# Antibody mutations against probable cold shock protein A

The target is bacterial probable cold shock protein A: MAHGTVKWFDSKKGFGFITADDGGPDVFVDYTEVEGSGFRSLEEGQRVRFDIRRAKAGPEARGVQILR

The starting antibody Fv, numbered sequentially along each chain: VH: QVQLVESGGGVVRPGRSLRLSCAASGFTLARHEMNWVRQAPGKGLEWVAYISFSGDEKYYRDSVKGRFTISRDDSKNTLYLQMNSLRTEDTAVYYCARRGRRRTARFLILEGLDVWGLGTTVTVSS VL: DIVMTQSPLSLSVTPGEPASISCRSSQSLLDSDGNYVLDWYLQKPGHSPQLLIYLASNRFSGVPDRFSGSGSGTEYTLKISRVEAEDVGVYYCMQLVQHPYTFGQGTKLEIK

Here is the predicted structure of the unmutated complex.
Amino acid sequence: MAHGTVKWFDSKKGFGFITADDGGPDVFVDYTEVEGSGFRSLEEGQRVRFDIRRAKAGPEARGVQILR
Amino acid sequence: QVQLVESGGGVVRPGRSLRLSCAASGFTLARHEMNWVRQAPGKGLEWVAYISFSGDEKYYRDSVKGRFTISRDDSKNTLYLQMNSLRTEDTAVYYCARRGRRRTARFLILEGLDVWGLGTTVTVSS
Amino acid sequence: DIVMTQSPLSLSVTPGEPASISCRSSQSLLDSDGNYVLDWYLQKPGHSPQLLIYLASNRFSGVPDRFSGSGSGTEYTLKISRVEAEDVGVYYCMQLVQHPYTFGQGTKLEIK
Repeated sequence: MAHGTVKWFDSKKGFGFITADDGGPDVFVDYTEVEGSGFRSLEEGQRVRFDIRRAKAGPEARGVQILR
Repeated sequence: QVQLVESGGGVVRPGRSLRLSCAASGFTLARHEMNWVRQAPGKGLEWVAYISFSGDEKYYRDSVKGRFTISRDDSKNTLYLQMNSLRTEDTAVYYCARRGRRRTARFLILEGLDVWGLGTTVTVSS
Repeated sequence: DIVMTQSPLSLSVTPGEPASISCRSSQSLLDSDGNYVLDWYLQKPGHSPQLLIYLASNRFSGVPDRFSGSGSGTEYTLKISRVEAEDVGVYYCMQLVQHPYTFGQGTKLEIK
């Protein structure tokens, strides 16, 4: 379980990147990994909690929760 | 394996309706823009309709606007094309096609139409 | 609408020789990300279309390296360095920069 801040999110394409608190490469996030109902989107600066999966092109977020 | 399978084609008279289905397997439909493309006998490819991954945006070729409706049910991993008020010029093989996507370290790149179904034949004749 | 114009509309090639197909668009295919959104497809006889090239020059996975795409703006080219018998079919360019998406008319490639 990792924490980070949304670096940016493209709502037209449904993806973005998270800056992880522990450093390392930016973490890719697909909107389908954002928990919630309806269209799921993120905004720059949102605090998030997630699991990291390593993929060929770099780390990817899973089970992304927006922290309040 | 990644696959698209169309169904629902048939022979109908002008003015009737058909509903085409496109069942996706081996991938998550919700992550992809989807399209219908048709090909009249002996003719070239013709784009028909588009739906965004969220389902919020839909676009149609002018000749089918108001008659055709594209939709998706991501819980069933299925794309649809409702075709009303069919005309003889709608006679074609109808393909559903997925727009591919590829992740890089810093981007998500949209590819072309990387997965096509085998097509379903619609014949509109009197 | 963006009009896509292919030339030639048919092509007869001796096996092992090169082939070149051009595609012109009525306006630039540059998108907001700086990509030229032009694809090439091959439809072999009796088959569904298959993607060859996307974003003007990127070879799709599994496509032989004898296929290459180039171009920018309004002019694009598909080249086959050495035509093989399995390359027979109809080649289409397609723009995906704006709706309605549009195809070229097709180029039929035949052996001999």

All structures and binding outcomes here are computer predictions, not laboratory measurements.

## Step 1: heavy-chain A30L and R103M

In CDR-H1, A30 makes a backbone hydrogen bond to target Y31. In CDR-H3, R103 lies against target F28, A57, G58 and E60, hydrogen-bonds to the backbone of G58 and P59, and forms a salt bridge with E60. How would a version carrying A30L and R103M compare with the starting design?

Its predicted affinity is far lower, so the starting design remains the current lead. No reliable pose emerges. Losing arginine's polar contacts is a plausible cause, but this step cannot separate the mutations.

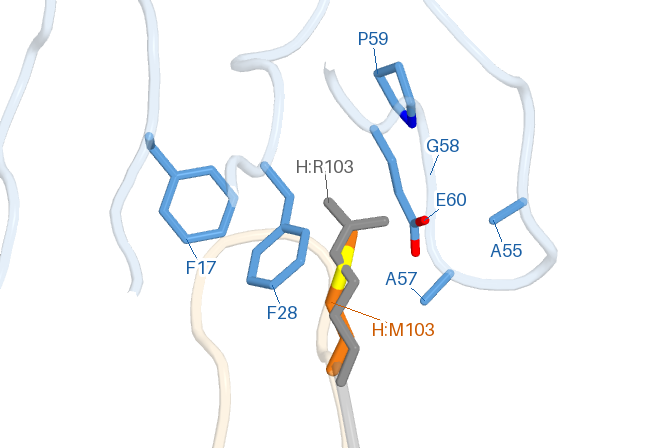
Heavy-chain R103M is shown near target F28, G58, P59 and E60, with the old side chain gray, the new one orange and target residues blue. Each close-up shows one of several predicted models, with close polar atoms joined by dashes; the discussion ignores those that don't recur across predictions.

## Step 2: heavy-chain T104W

T104 in CDR-H3 only grazes target F17 and A57. What does T104W do to binding?

It impairs predicted binding and is dropped. The complex is too uncertain to show why, though tryptophan may be too bulky for this part of the loop.

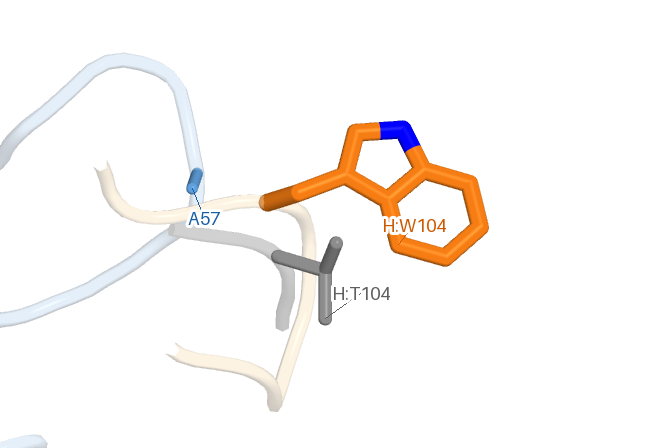
Heavy-chain T104W is shown beside target A57.

## Step 3: heavy-chain R103Y

R103 links CDR-H3 to target F28 and the stretch from A57 to E60. Does R103Y damage the interface?

Yes, binding is expected to suffer badly, and R103 stays. The variant cannot be placed with confidence. Tyrosine could in principle pack against target F28, but it lacks the positive charge that probably suits E60.

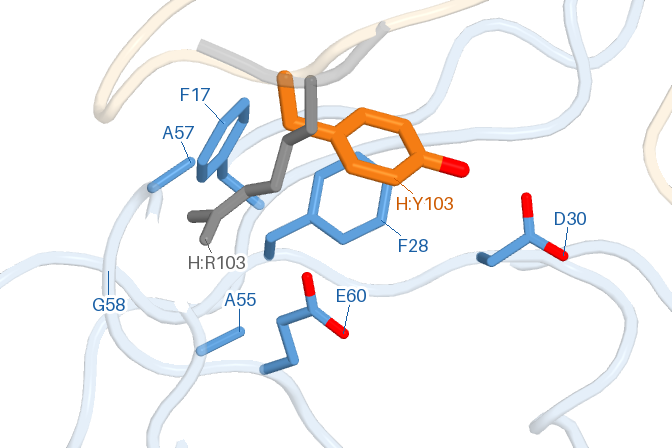
Heavy-chain R103Y is shown among target F17, F28, A57, G58 and E60.

## Step 4: heavy-chain R101N

R101 in CDR-H3 forms a salt bridge with target D30. Imagine the current lead with only R101N changed: how would its affinity compare?

Computed affinity is much lower, so R101 is retained. There is no dependable structure to inspect, but short, neutral asparagine presumably cannot replace the charge pairing.

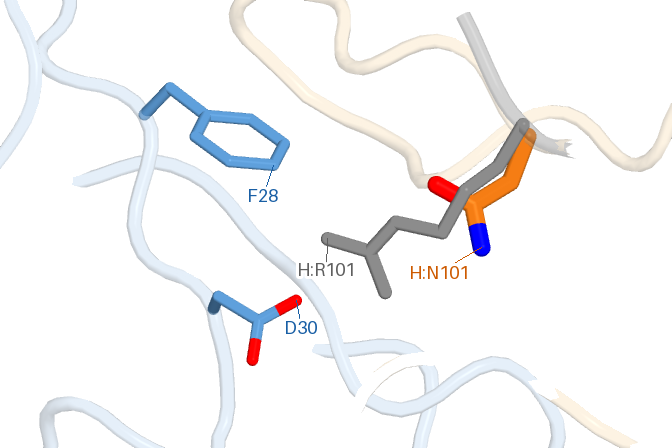
Heavy-chain R101N, laid onto the earlier design's pose, is shown with target F28 and D30.

## Step 5: heavy-chain S54Q

S54 in CDR-H2 rests against F39 in a target loop. What effect does S54Q have?

It enhances predicted binding, and this variant becomes the current lead. Q54 packs against target Y31, F39 and R40 and hydrogen-bonds to the R40 backbone, suggesting that the longer polar side chain reaches partners serine cannot. Nearby, heavy-chain D56 now meets target F39, while heavy-chain F53 leaves target G14 and F39 and gains a backbone hydrogen bond to Y31.

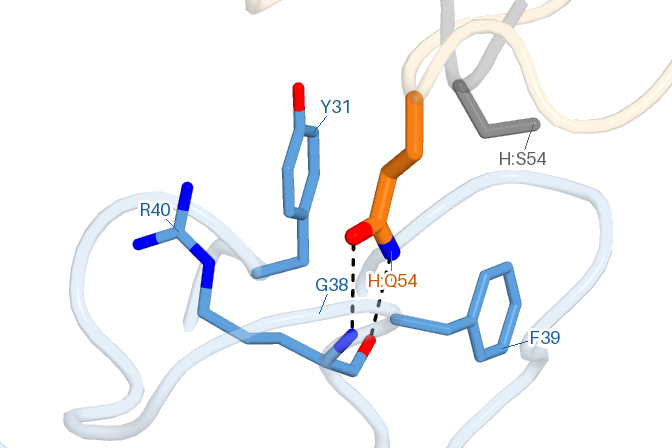
Heavy-chain S54Q is shown with target Y31, G38, F39 and R40.

## Step 6: heavy-chain F53L

F53 in CDR-H2 contacts target K12, K13 and Y31, with a backbone hydrogen bond to Y31. Can you tell whether F53L harms the interface?

No harm is predicted: binding likely benefits greatly, and F53L joins the current lead. L53 keeps the hydrogen bond and the packing with target K13 and Y31, but leaves K12. No added contact explains the gain; a smaller aliphatic side chain may simply fit more easily than a ring.

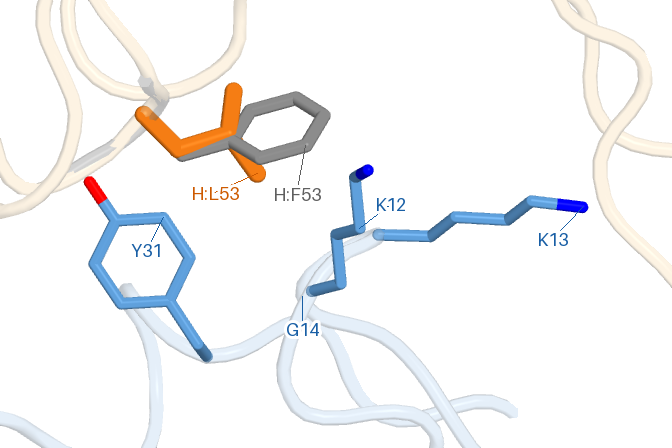
Heavy-chain F53L is shown with target K12, K13, G14 and Y31.

## Step 7: heavy-chain R106V and L108W

In CDR-H3, R106 brushes target W8 and F17, while L108 sits against target F15 and F28. How would affinity compare with both R106V and L108W in place?

It is predicted to be lower, and neither is kept. V106 makes only faint contact with target W8, F15 and F17, and W108 still meets target F15 and F28. Target K13 gains a backbone hydrogen bond from heavy-chain R101 but loses its packing with heavy-chain L110. Tryptophan's bulk may shift the loop, although either mutation could be responsible.

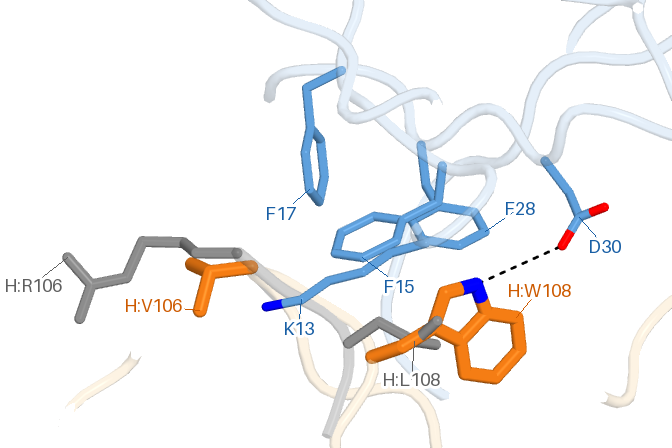
Heavy-chain L108W and R106V are shown with target K13, F15, F17, F28 and D30.

## Step 8: heavy-chain R106Y

R106 has only glancing contact with target W8 and F17. What does R106Y do to binding?

It leaves modelled binding about the same, so the current lead stands. Y106 skims the same residues, apparently without coming close enough to benefit from aromatic stacking.

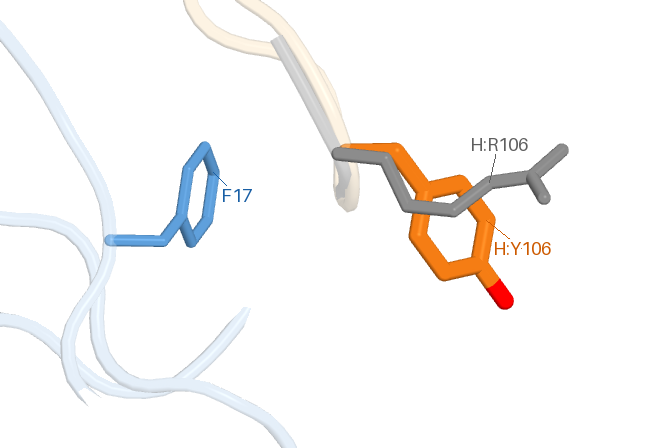
Heavy-chain R106Y is shown beside target F17.

## Step 9: heavy-chain L108W

L108 lies against F15 and F28, aromatic residues on the target's strands. Does L108W alone damage the interface?

Yes, binding is expected to suffer, and L108 stays. W108 keeps both partners and adds a hydrogen bond to target D30, while heavy-chain R101 gains one to the target K13 backbone. These contacts do not explain the loss. The large ring may fit with strain, which could also account for step 7.

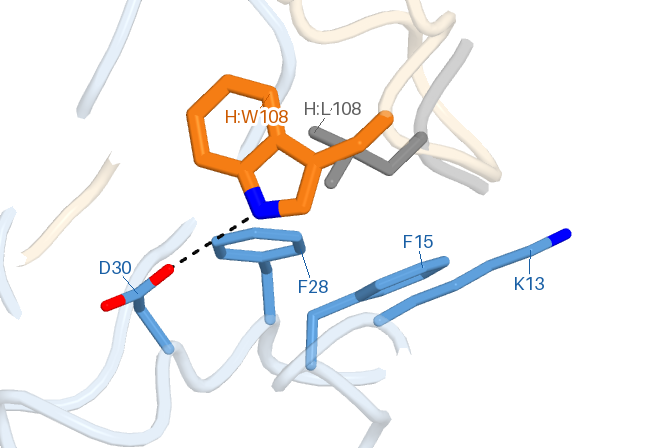
Heavy-chain L108W is shown with target K13, F15, F28 and D30.

## Step 10: heavy-chain R103D

R103 packs against target F28, A57 and G58, bonds to the G58 and P59 backbone, and pairs with E60. How would a version differing only by R103D compare?

Its predicted affinity is far lower, and it is set aside. D103 retains only target F28. Packing also disappears between heavy-chain R31 and target D30, and between heavy-chain L108 and target F28. Aspartate may be repelled by target E60, but neutral replacements also fare poorly, suggesting that arginine's reach, charge and hydrogen bonding matter together.

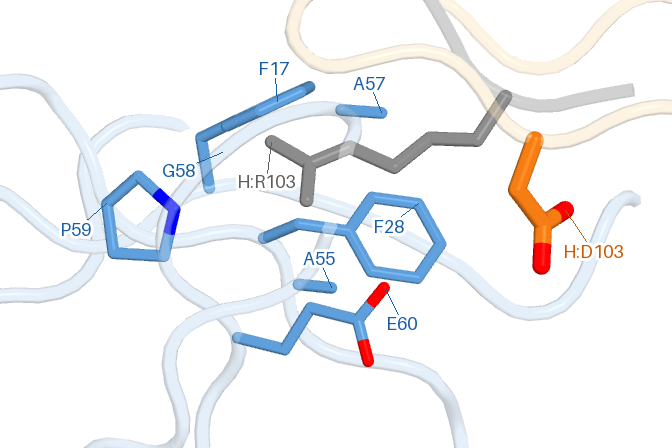
Heavy-chain R103D is shown among target F28, A57, G58, P59 and E60.

## Step 11: heavy-chain R31V

R31 in CDR-H1 lies against target D30, forms salt bridges with D30 and E33, and hydrogen-bonds to T32. How does R31V affect binding?

It weakens computed binding, so R31 remains. V31 scarcely reaches target D30 and T32. A new salt bridge between heavy-chain E57 and target K12 apparently cannot make up for removing a positive charge from this acidic patch.

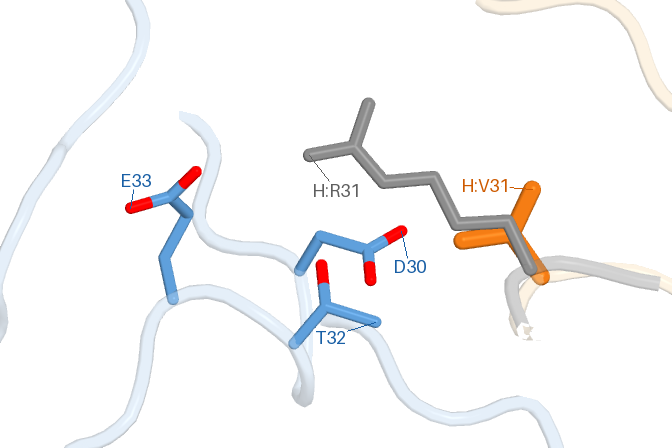
Heavy-chain R31V is shown with target D30, T32 and E33.

## Step 12: heavy-chain R31F and D56N

R31 engages target D30, T32 and E33, while D56 in CDR-H2 leans on target F39. Do R31F and D56N together hurt the interface?

Yes, predicted binding suffers severely, and both are discarded. F31 packs against target D30 and T32 without salt bridges, and N56 still contacts target F39. Heavy-chain R103 also loses its hydrogen bond to the target P59 backbone. Step 11 makes the missing arginine a likely contributor, but the effect of D56N is not isolated.

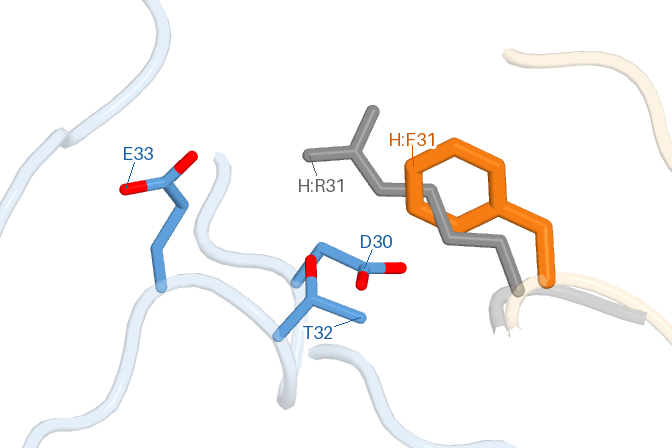
Heavy-chain R31F is shown with target D30, T32 and E33.

## Step 13: heavy-chain Q54R

Q54 rests against target Y31 and F39 and hydrogen-bonds to the R40 backbone. Picture the current lead with Q54R: how would its affinity compare?

Modelled affinity is lower, so Q54 stays. R54 preserves those contacts and adds a hydrogen bond to the target S11 backbone, but heavy-chain D56 loses its packing with target F39. That loss, or placing a positive charge near target R40, may outweigh the new bond.

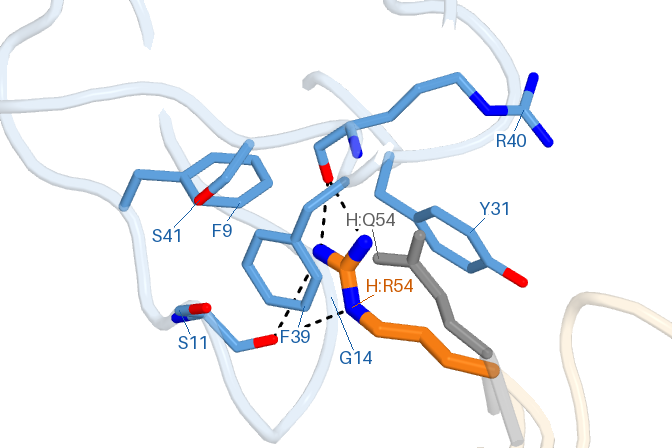
Heavy-chain Q54R is shown among target S11, Y31, F39 and R40.

## Step 14: heavy-chain A105S

A105 in CDR-H3 lightly touches target F17 and A57. What does A105S do to binding?

Predicted binding is essentially unchanged, and the current lead keeps A105. Serine makes the same marginal contacts, so its hydroxyl seems to find no useful partner.

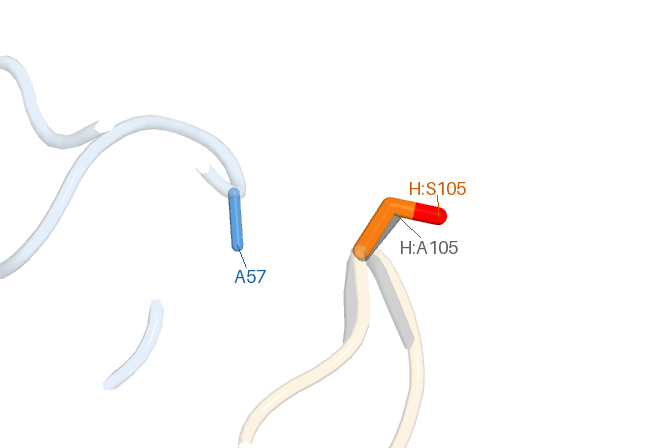
Heavy-chain A105S is shown beside target A57.

## Step 15: heavy-chain A30L

A30 meets Y31, in a target helix, through a backbone hydrogen bond. Would A30L on its own damage the interface?

Yes, binding is predicted to weaken, and A30 is retained. L30 keeps the bond and adds packing with target T32, while heavy-chain R101 gains a hydrogen bond to the target K13 backbone. However, heavy-chain R31 loses its salt bridge with target D30, suggesting that the extra bulk displaces this neighbor.

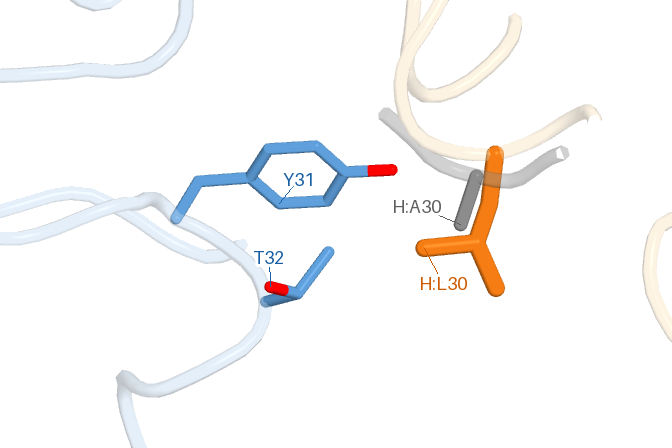
Heavy-chain A30L is shown with target Y31 and T32.

## Step 16: heavy-chain F107T and L110I

In CDR-H3, F107 packs against target F15, and L110 against target K13. How would a version with F107T and L110I compare in affinity?

Its predicted affinity is higher, and both mutations enter the current lead. T107 only grazes target F15 and F17, and I110 only brushes target K13. Heavy-chain R101 gains a hydrogen bond to the target K13 backbone, but that bond also appears in less favorable variants, so contacts alone do not explain the gain. The loop may settle more comfortably, though neither mutation can be credited separately.

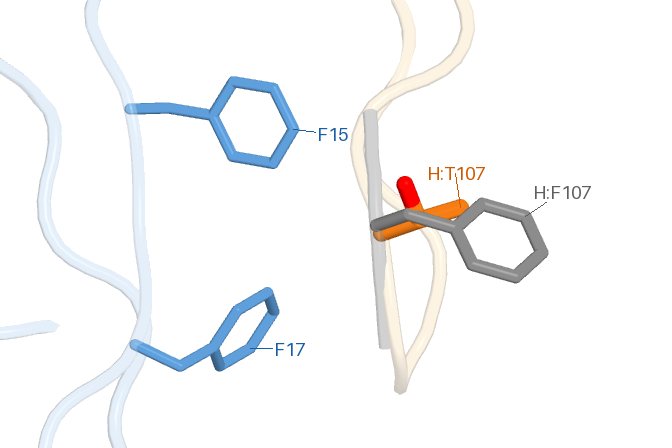
Heavy-chain F107T is shown with target F15 and F17.

## Step 17: heavy-chain L53Y

L53 sits against target K13 and Y31, with a backbone hydrogen bond to Y31. What effect does L53Y have?

It sharply impairs computed binding, so L53 stays. Y53 keeps these contacts and reaches target K12, as phenylalanine does, while heavy-chain R101 loses its bond to the target K13 backbone. Together with step 6, this suggests that an aromatic ring crowds the site.

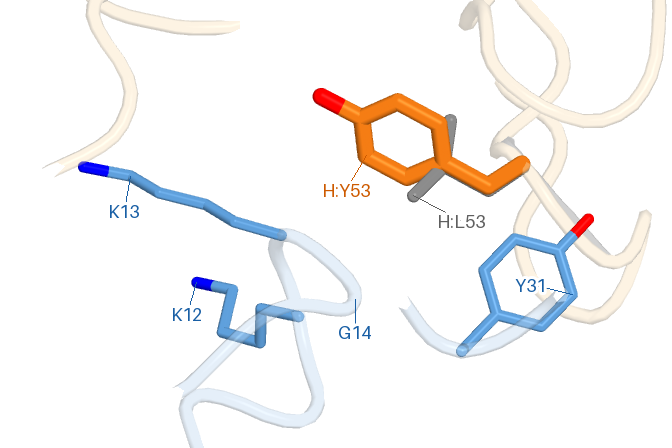
Heavy-chain L53Y is shown with target K12, K13, G14 and Y31.

## Step 18: heavy-chain A30T and I110Q

A30 makes its backbone hydrogen bond to target Y31, and I110 just reaches target K13. Do A30T and I110Q harm the interface?

Yes, binding is expected to suffer greatly, and neither is carried forward. T30 keeps the bond, Q110 has no lasting target contact, and heavy-chain R31 loses its salt bridge with target E33. As in step 15, a larger residue at heavy-chain position 30 may disturb its neighbor, but I110Q could also contribute.

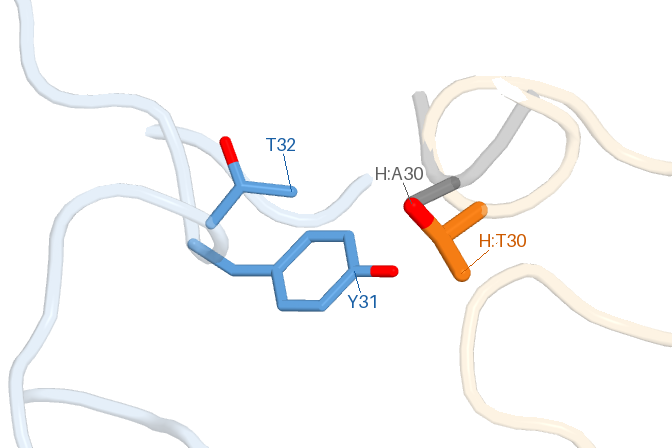
Heavy-chain A30T is shown with target Y31 and T32.

## The design with heavy-chain F53L, S54Q, F107T and L110I

The best design in the series is the one from step 16, which is predicted to bind far better than the start and has a confidently modelled interface.

Its sequence is: VH: QVQLVESGGGVVRPGRSLRLSCAASGFTLARHEMNWVRQAPGKGLEWVAYISLQGDEKYYRDSVKGRFTISRDDSKNTLYLQMNSLRTEDTAVYYCARRGRRRTARTLIIEGLDVWGLGTTVTVSS VL: DIVMTQSPLSLSVTPGEPASISCRSSQSLLDSDGNYVLDWYLQKPGHSPQLLIYLASNRFSGVPDRFSGSGSGTEYTLKISRVEAEDVGVYYCMQLVQHPYTFGQGTKLEIK

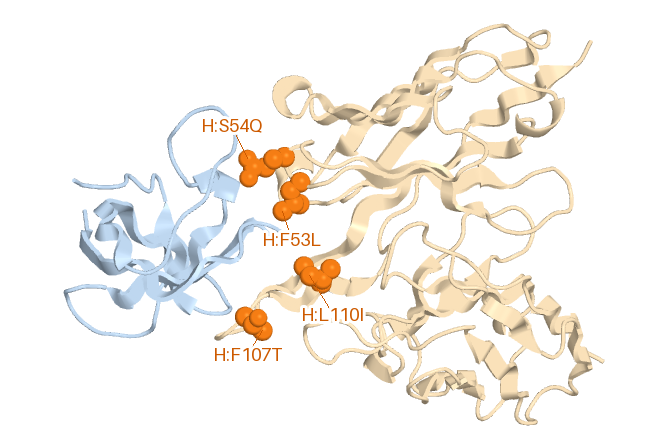
The whole final complex is shown with the target pale blue, the binder pale orange and the side chains that differ from the start as orange spheres.

## What this target wants from a binder

The predictions favor arginines facing the target's acidic residues: heavy-chain R31 at target D30 and E33, heavy-chain R101 at target D30, and heavy-chain R103 at target E60 and the adjoining backbone. Every variant that replaces one of them has weaker predicted binding. Light-chain D33 adds a salt bridge to target K13, though no step tests its importance.

Against the aromatic surfaces, the predictions favor moderate size. Leucine suits heavy-chain position 53, beside target K13 and Y31, and heavy-chain position 108, on target F15 and F28. At heavy-chain position 54, neutral glutamine reaches target Y31, F39 and the R40 backbone, with heavy-chain D56 also resting on target F39. A small alanine is preferred at heavy-chain position 30, probably because it leaves the neighboring arginine undisturbed. Heavy-chain T107 and I110 are favored as a pair, while the peripheral heavy-chain mutations A105S and R106Y make little difference.

On the heavy chain, the predictions argue against aromatic rings at 53, tryptophan at 104 or 108, arginine at 54 and added bulk at 30. A larger side chain that gains a contact can still lower predicted affinity, so its effect on neighboring interactions deserves equal attention.